Engineer: This site on a Micromonospora GntR-family regulatory protein is crowded with acidic side chains, with arginines and hydrophobic patches among them. How does an antibody Fv cover such a surface and compensate the charges it buries?

Target: MPIPPTMAELVDDHIRRIEEGEWSPGTQLPAAHVMADEYNVSLSTINRAWATLRKRGVLVGRPGRGVFVAER

Starting Fv: VH: QVQLLQSGAELVRPGSSVKISCKASGYNFIFRRMHWVKQRPGQGLEWIGQIKNQNGETHYNGNFRDKATLTADKSSSTAYMHLSSLTSEDSAVYFCARAIVSDGGFFYWGQGTLVTVSA VL: DIQMTQSPASLSVSVGETVTITCRASENINNWLIWYQQKQGKSPQLLVYAASNLKDGVPSRFSGSGSGTQYSLKINSLQSEDFGSYYCQHSYNKPSTFGAGTKLEIK

The predicted pose of the binder on its target:
Amino acid sequence: MPIPPTMAELVDDHIRRIEEGEWSPGTQLPAAHVMADEYNVSLSTINRAWATLRKRGVLVGRPGRGVFVAER
Amino acid sequence: QVQLLQSGAELVRPGSSVKISCKASGYNFIFRRMHWVKQRPGQGLEWIGQIKNQNGETHYNGNFRDKATLTADKSSSTAYMHLSSLTSEDSAVYFCARAIVSDGGFFYWGQGTLVTVSA
Amino acid sequence: DIQMTQSPASLSVSVGETVTITCRASENINNWLIWYQQKQGKSPQLLVYAASNLKDGVPSRFSGSGSGTQYSLKINSLQSEDFGSYYCQHSYNKPSTFGAGTKLEIK
Repeated sequence: MPIPPTMAELVDDHIRRIEEGEWSPGTQLPAAHVMADEYNVSLSTINRAWATLRKRGVLVGRPGRGVFVAER
Repeated sequence: QVQLLQSGAELVRPGSSVKISCKASGYNFIFRRMHWVKQRPGQGLEWIGQIKNQNGETHYNGNFRDKATLTADKSSSTAYMHLSSLTSEDSAVYFCARAIVSDGGFFYWGQGTLVTVSA
Repeated sequence: DIQMTQSPASLSVSVGETVTITCRASENINNWLIWYQQKQGKSPQLLVYAASNLKDGVPSRFSGSGSGTQYSLKINSLQSEDFGSYYCQHSYNKPSTFGAGTKLEIK
């Protein structure tokens, strides 16, 4: 069975994608359920990774709007 | 640095088949989908389909459902496209490409593989 | 399937001019529109995604706009390195389809 990604791997992969320019500052990320499907993890796992990224200032939540890449 | 390296040009006869490879590096292959695109000479671009590298799940453009079969080998970080029952209409350059998740445009492209179908 | 009608098919313009290329979708694609540049013999390169978001590293003289079924790519103050072909693509549903392309030739 494939080993699911660790929380650190999920967080690092999001940061790498932002650094590579896959998501520009100020733009919205795909919905959490889309990301859960992409990484083959639970929705709660994605939400925990995103909470970590928000705490680090990498992502910003907008209630009712979604999750965004932080502005520079 | 993300790189998609495709196998070399193919010269094949009508009725035969070909398998094109696309080796990925510089990112975690299983976290992404791979897309394939056809470009005939003097024609535009045509989306063939996609594969989720983690589990092999595919979706095809209906025009290619009986033509193309997409697979992925996680151990070698390589995606494959098999084209069957080749005709002159299949002569084209074929690209692999990586999208921003399932929603986005293609940020990274392979260099292309020329397939020429000739009697 | 959603059809993308791209115009013009070709343009011949001078360095320093401003160019606008358009794409019309046969149905509303809700800003799921992408623009690519392709140089002769090379793979396409993404310029704009989600109709108006410039990929990092793309010069600011490029801009995308539009909504619904009508979208445009504008190139201000054209440079010699901007010649090539340009394609739009929708990613609204499957299959994703491309415009027929615009060949931009620089005098």

Analyst: Binding effects here are inferred from computed structures of the complex, not measured. Numbering runs sequentially along each chain. Antibody residues are marked heavy or light, and the best design so far is the baseline.

Engineer: The first step changes heavy Lys52 to His, light Asn53 to Tyr and light Asp56 to Glu. What do they touch?

Analyst: Heavy Lys52 hydrogen-bonds to the target Asp37 backbone, light Asn53 grazes target Thr27, and light Asp56 meets target Gly21 and Arg72. The combination is predicted to weaken binding. No reliable pose emerges, and the cause cannot be assigned to one change.

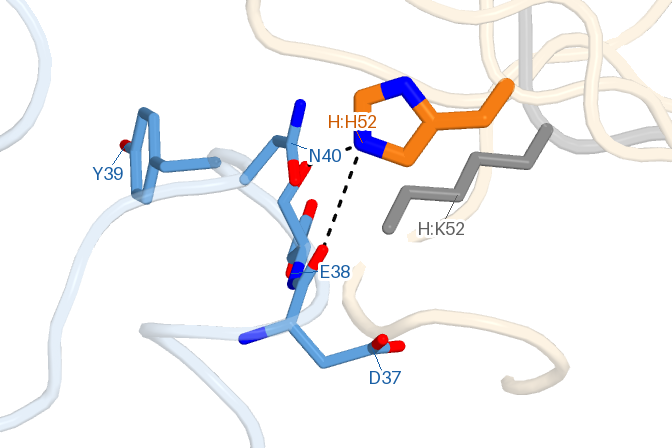
Heavy Lys52 to His near target Asp37 to Asn40, with the old side chain gray, the new orange and the target blue. Each close-up shows one of several predicted models, with close polar atoms joined by dashes; a bond that most other predictions lack is treated as absent in the text.

Engineer: What about heavy Asp103 to Val, in CDR-H3?

Analyst: The aspartate has no lasting contact. Predicted affinity increases, and this becomes the baseline. Valine makes no lasting contact either, but heavy Arg32 gains a salt bridge to target Glu20 and heavy Phe31 a backbone hydrogen bond with target Arg17, while light Tyr49 loses its bond to target Ser24. Shedding negative charge near an acidic surface may help.

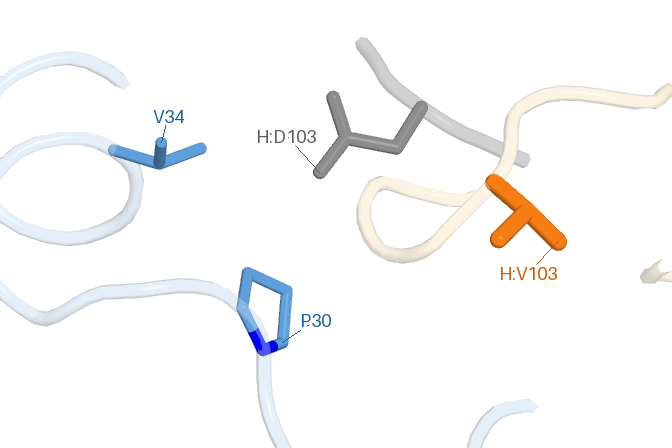
Heavy Asp103 to Val near target Pro30 and Val34.

Engineer: And heavy Arg32 to Gly, heavy Ser102 to Trp and light Asp56 to Tyr together?

Analyst: Heavy Arg32 pairs with target Asp13 and Glu20, heavy Ser102 rests on target Pro30, and light Asp56 now lacks a partner. The calculation strongly disfavors the set and finds no dependable pose. Lost salt bridges or tryptophan's bulk could be responsible.

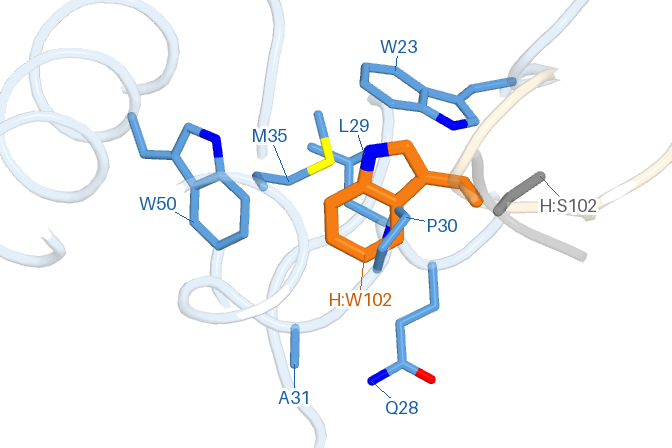
Heavy Ser102 to Trp, overlaid on the baseline pose near target Trp23, Pro30 and Met35.

Engineer: Heavy Arg33 to Tyr?

Analyst: This CDR-H1 arginine forms salt bridges with target Asp37 and Glu38. Tyrosine is expected to reduce affinity sharply. The docking becomes uncertain, probably because a neutral ring cannot balance adjacent carboxylates.

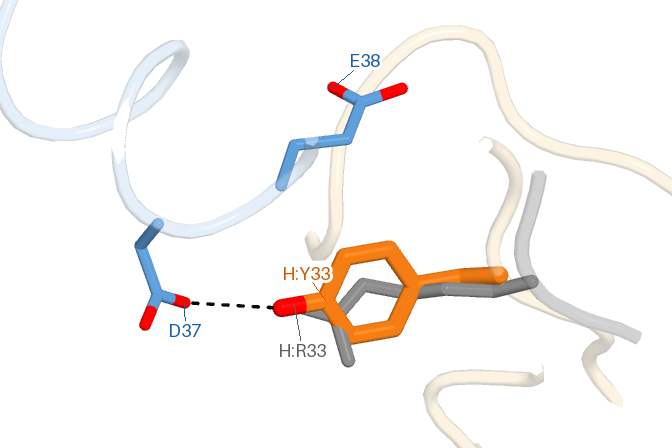
Heavy Arg33 to Tyr beside target Asp37 and Glu38.

Engineer: What does heavy Ser102 to Asp do?

Analyst: The serine lies against target Pro30. The variant is a much poorer predicted binder, with no settled pose. A carboxylate is probably costly to bury against proline on an already acidic surface.

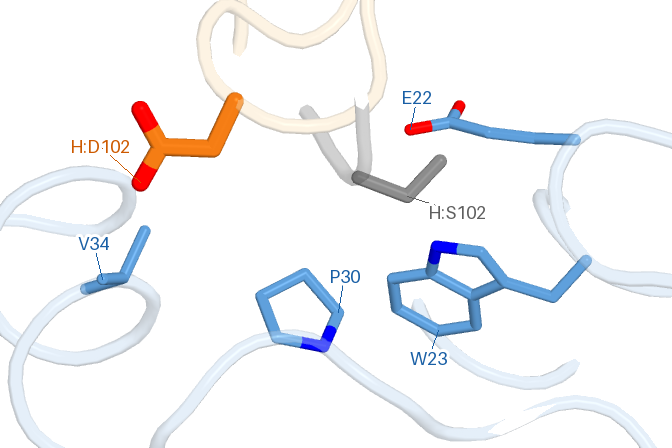
Heavy Ser102 to Asp, overlaid on the baseline pose near target Glu22, Trp23, Pro30 and Val34.

Engineer: Heavy Gln54 to Tyr, in CDR-H2?

Analyst: Glutamine leans on target Asn40. Predicted affinity decreases. Tyrosine keeps that contact and hydrogen-bonds to the target Pro2 backbone, but the recently gained bonds to target Arg17 and Glu20 disappear. The ring may shift the Fv, trading a local gain for distant losses.

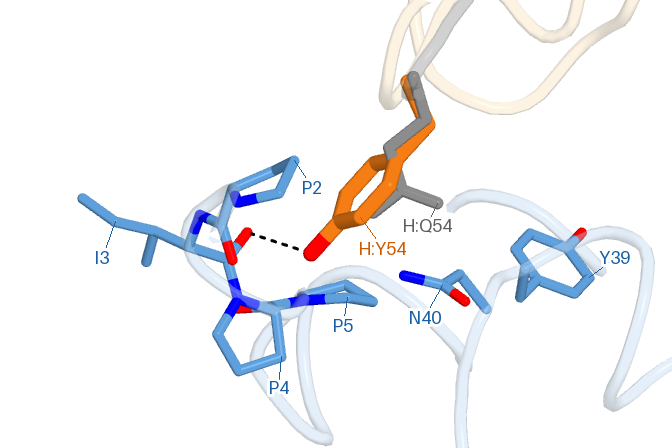
Heavy Gln54 to Tyr near target Pro2, Pro5 and Asn40.

Engineer: Suppose we change heavy Phe31 to Leu.

Analyst: The ring sits against target Pro5, Glu9, Asp13 and Tyr39. Leucine is disfavored by the calculation. It touches the same residues, but its backbone bond with target Arg17 goes, and neighboring contacts rearrange. A broad aromatic face seems to fill this patch better.

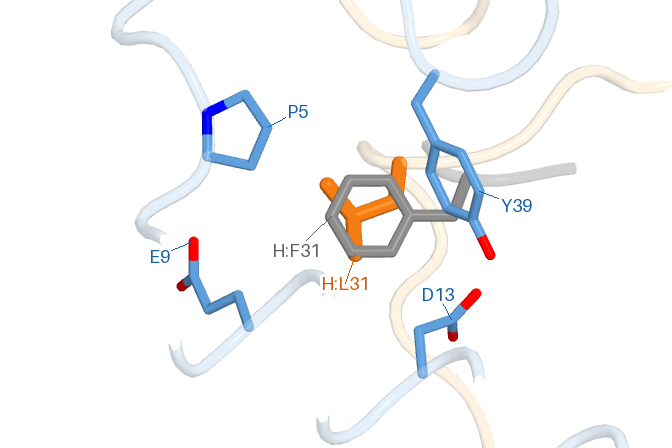
Heavy Phe31 to Leu among target Pro5, Glu9, Asp13 and Tyr39.

Engineer: Heavy Lys52 to Met?

Analyst: The lysine engages both the backbone and carboxylate of target Asp37 and touches target Glu38. Methionine is predicted to weaken binding greatly, leaving the pose unresolved. It has similar length but no ammonium group, which suggests that charge and hydrogen bonding matter here.

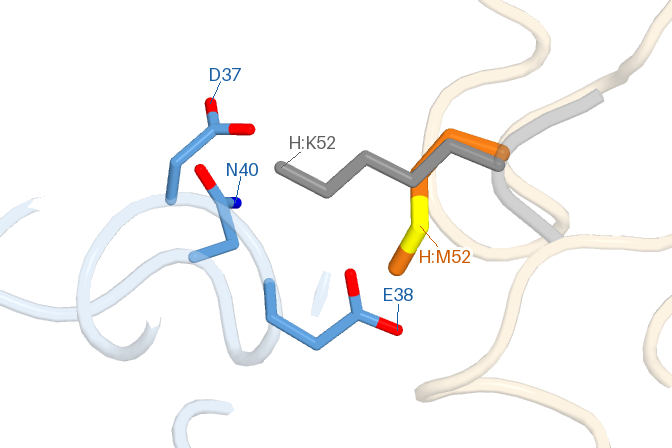
Heavy Lys52 to Met, overlaid on the baseline pose near target Asp37, Glu38 and Asn40.

Engineer: And light Tyr49 to Asp, in the framework?

Analyst: Tyrosine only brushes target Ser24. The change is expected to reduce affinity. Aspartate finds no partner, and heavy Arg32 and Val101 lose target Glu20 and Glu38, respectively. The ring may support CDR-H3, or the added negative charge may be unwelcome.

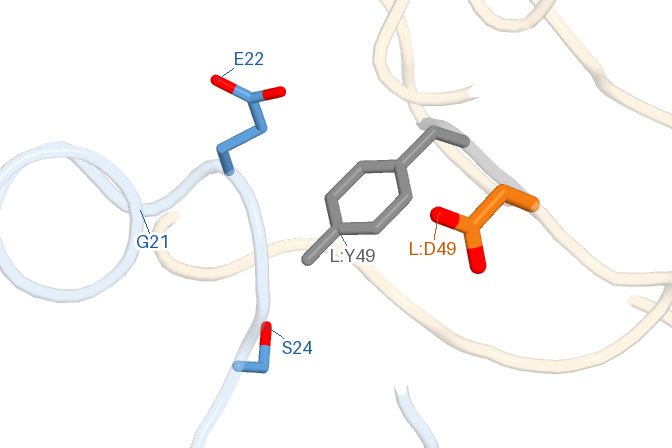
Light Tyr49 to Asp near target Gly21, Glu22 and Ser24.

Engineer: Heavy Tyr27 to Asp?

Analyst: This CDR-H1 tyrosine skims target Arg16 and Glu20. Predicted affinity increases greatly, giving a new baseline. Aspartate itself just grazes target Glu20, but heavy Asn28 now hydrogen-bonds to target Asp13 and lies against target Arg16. Removing the ring may let the loop settle closer, and nearby target Arg16 may make the charge tolerable.

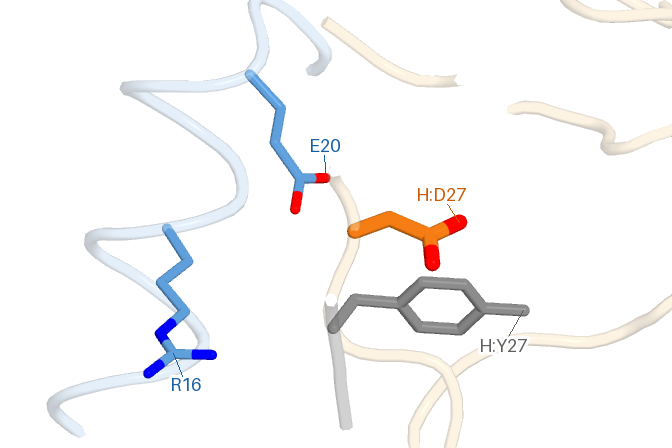
Heavy Tyr27 to Asp near target Arg16 and Glu20.

Engineer: Now take heavy Asp27 to Tyr, Asn28 to Thr, Arg33 to Lys and Val101 to Leu.

Analyst: The first two have the contacts just described. Heavy Arg33 holds target Asp37 and Glu38, and heavy Val101 nestles against target Pro30 and Glu38. This is a far poorer predicted binder, without a trustworthy pose. It undoes the previous gain, so we cannot judge the three conservative swaps separately.

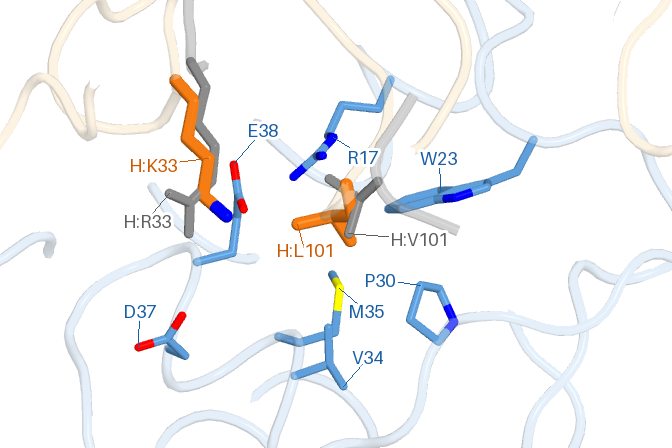
Heavy Val101 to Leu and Arg33 to Lys near target Pro30, Val34, Asp37 and Glu38.

Engineer: Heavy Arg32 to Asn alone?

Analyst: Arginine reaches target Asp13 and Glu20, despite lying against the like-charged target Arg17. Predicted affinity falls steeply, and no clear pose remains. Asparagine is probably too short and lacks the charge to replace those salt bridges.

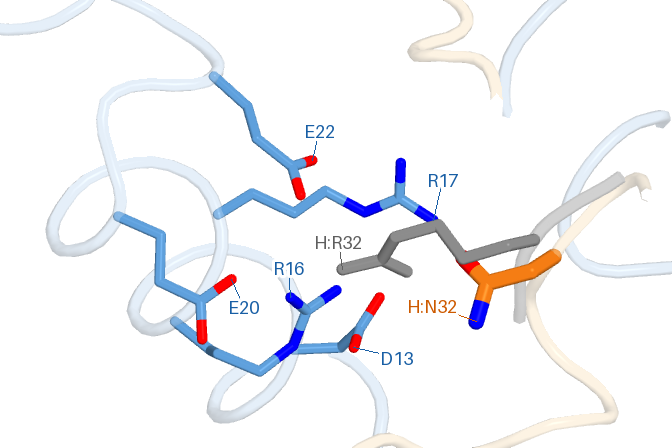
Heavy Arg32 to Asn near target Asp13, Arg17 and Glu20.

Engineer: What about heavy Lys52 to Met on the present baseline?

Analyst: Here lysine bonds to target Asn40 as well as Asp37. The calculation again strongly disfavors methionine and cannot place the Fv reliably. The gain in CDR-H1 apparently cannot make up for losing this charged anchor.

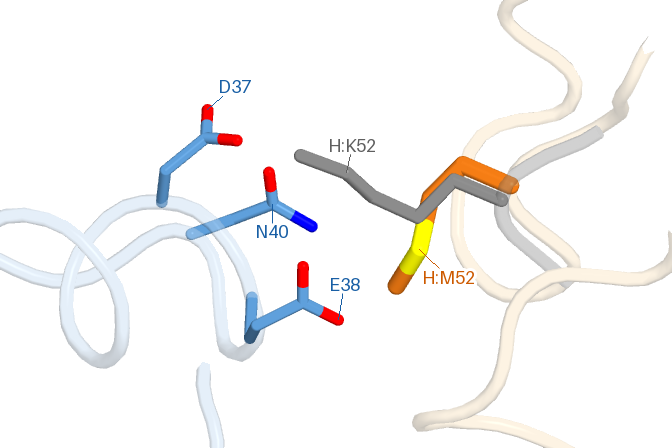
Heavy Lys52 to Met, overlaid on the baseline pose beside target Asp37, Glu38 and Asn40.

Engineer: The next step changes heavy Asn28 to Ser, Asn55 to Asp, Arg98 to Gly and Val101 to Phe.

Analyst: In order, these touch target Asp13 and Arg16; Pro2 and Asn40, faintly; Glu20 and Glu22, through salt bridges; and Pro30 and Glu38. Together the changes are predicted to weaken binding severely. With no credible pose, a more negative charge and crowding by phenylalanine are only possible explanations.

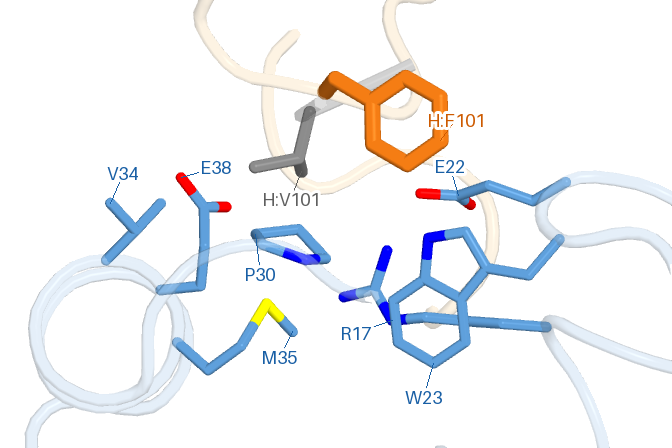
Heavy Val101 to Phe near target Trp23, Pro30, Val34 and Glu38.

Engineer: Heavy Arg98 to Tyr by itself?

Analyst: This CDR-H3 arginine pairs with target Glu20 and Glu22, close to target Arg17. Predicted affinity decreases. Tyrosine makes no stable contact, heavy Arg32 switches from target Asp13 to Glu22, and heavy Asn28 loses its hold. The vacated glutamate may draw CDR-H1 out of position.

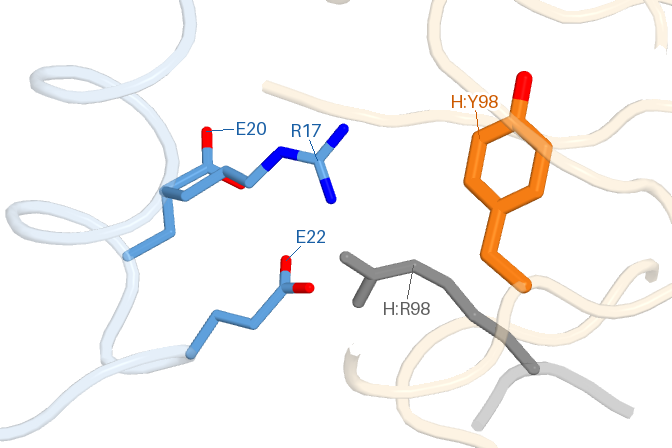
Heavy Arg98 to Tyr near target Arg17, Glu20 and Glu22.

Engineer: How about heavy Gln54 to Ile, heavy Ile100 to Arg and light Pro95 to Val?

Analyst: Heavy Gln54 hydrogen-bonds to target Asn40 and the Tyr39 backbone, heavy Ile100 touches target Glu22, and light Pro95 has no regular partner. The set is expected to enhance affinity and becomes the baseline. Heavy Ile54 contacts target Pro5 and Asn40, heavy Arg100 rests on target Glu22 without a salt bridge, and light Lys94 gains one to target Asp37. Hydrophobic contact and extra positive charge may both contribute, but neither is isolated.

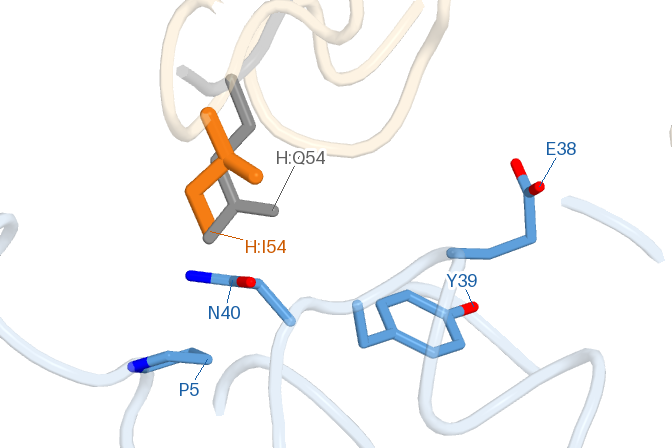
Heavy Gln54 to Ile near target Pro5, Tyr39 and Asn40.

Engineer: And heavy Val103 to Ser, Gly105 to Ala and Tyr108 to Arg, with light Trp32 to Leu?

Analyst: Only heavy Tyr108 reaches the target, brushing Glu20. The variant is a better predicted binder and is kept. None of the new side chains makes a lasting contact, so contacts do not explain the gain. Loop shape or overall charge might.

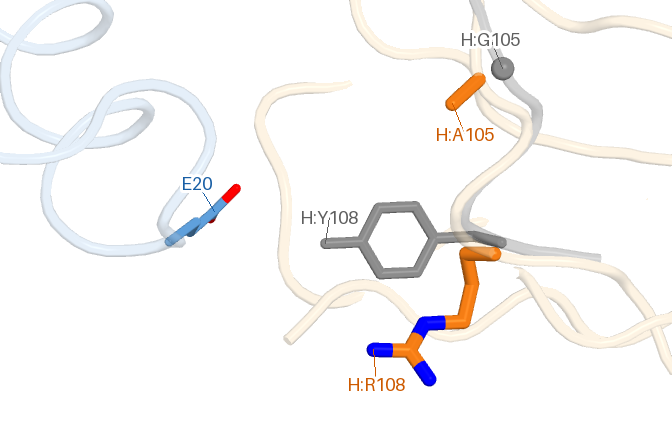
Heavy Tyr108 to Arg and Gly105 to Ala near target Glu20.

Engineer: Which design comes out best?

Analyst: That last one, a far better predicted binder than the start, with a confidently modelled interface. It carries the new heavy Asp27, Ile54, Arg100, Ser103, Ala105 and Arg108, plus light Leu32 and Val95.

Final Fv: VH: QVQLLQSGAELVRPGSSVKISCKASGDNFIFRRMHWVKQRPGQGLEWIGQIKNINGETHYNGNFRDKATLTADKSSSTAYMHLSSLTSEDSAVYFCARARVSSGAFFRWGQGTLVTVSA VL: DIQMTQSPASLSVSVGETVTITCRASENINNLLIWYQQKQGKSPQLLVYAASNLKDGVPSRFSGSGSGTQYSLKINSLQSEDFGSYYCQHSYNKVSTFGAGTKLEIK

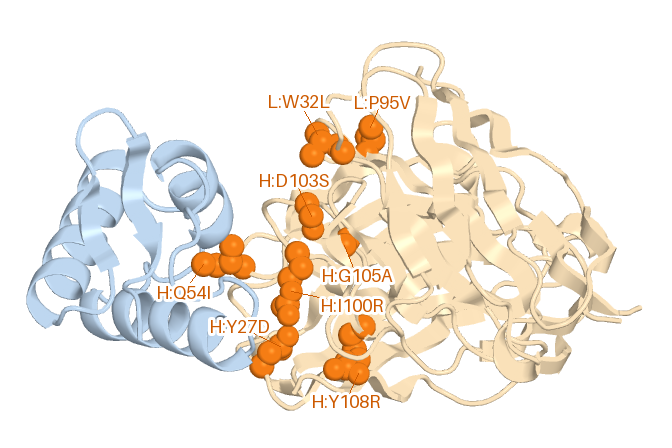
The final complex, target pale blue and antibody pale orange, with side chains that differ from the start as orange spheres.

Engineer: So what does this target want from a binder?

Analyst: The predictions favor long, positive side chains facing its carboxylates: heavy Arg32 at target Asp13, heavy Arg33 at target Asp37 and Glu38, and heavy Lys52 at target Asp37, joined by light Lys94. Arginine also beats tyrosine at heavy 98, although its salt bridges are absent from the final model.

Between the charges, they favor aromatic heavy Phe31 against target Pro5 and Tyr39, and aspartate over tyrosine at heavy 27, apparently letting heavy Asn28 reach target Asp13. Heavy Val101 covers target Pro30, though it is never changed alone.

They disfavor neutralizing the charged anchors, tyrosine at heavy 54, and aspartate at heavy 102, heavy 103 or light 49. Charge should suit its immediate surroundings, and extra local contacts are no advantage if they cost others across the interface.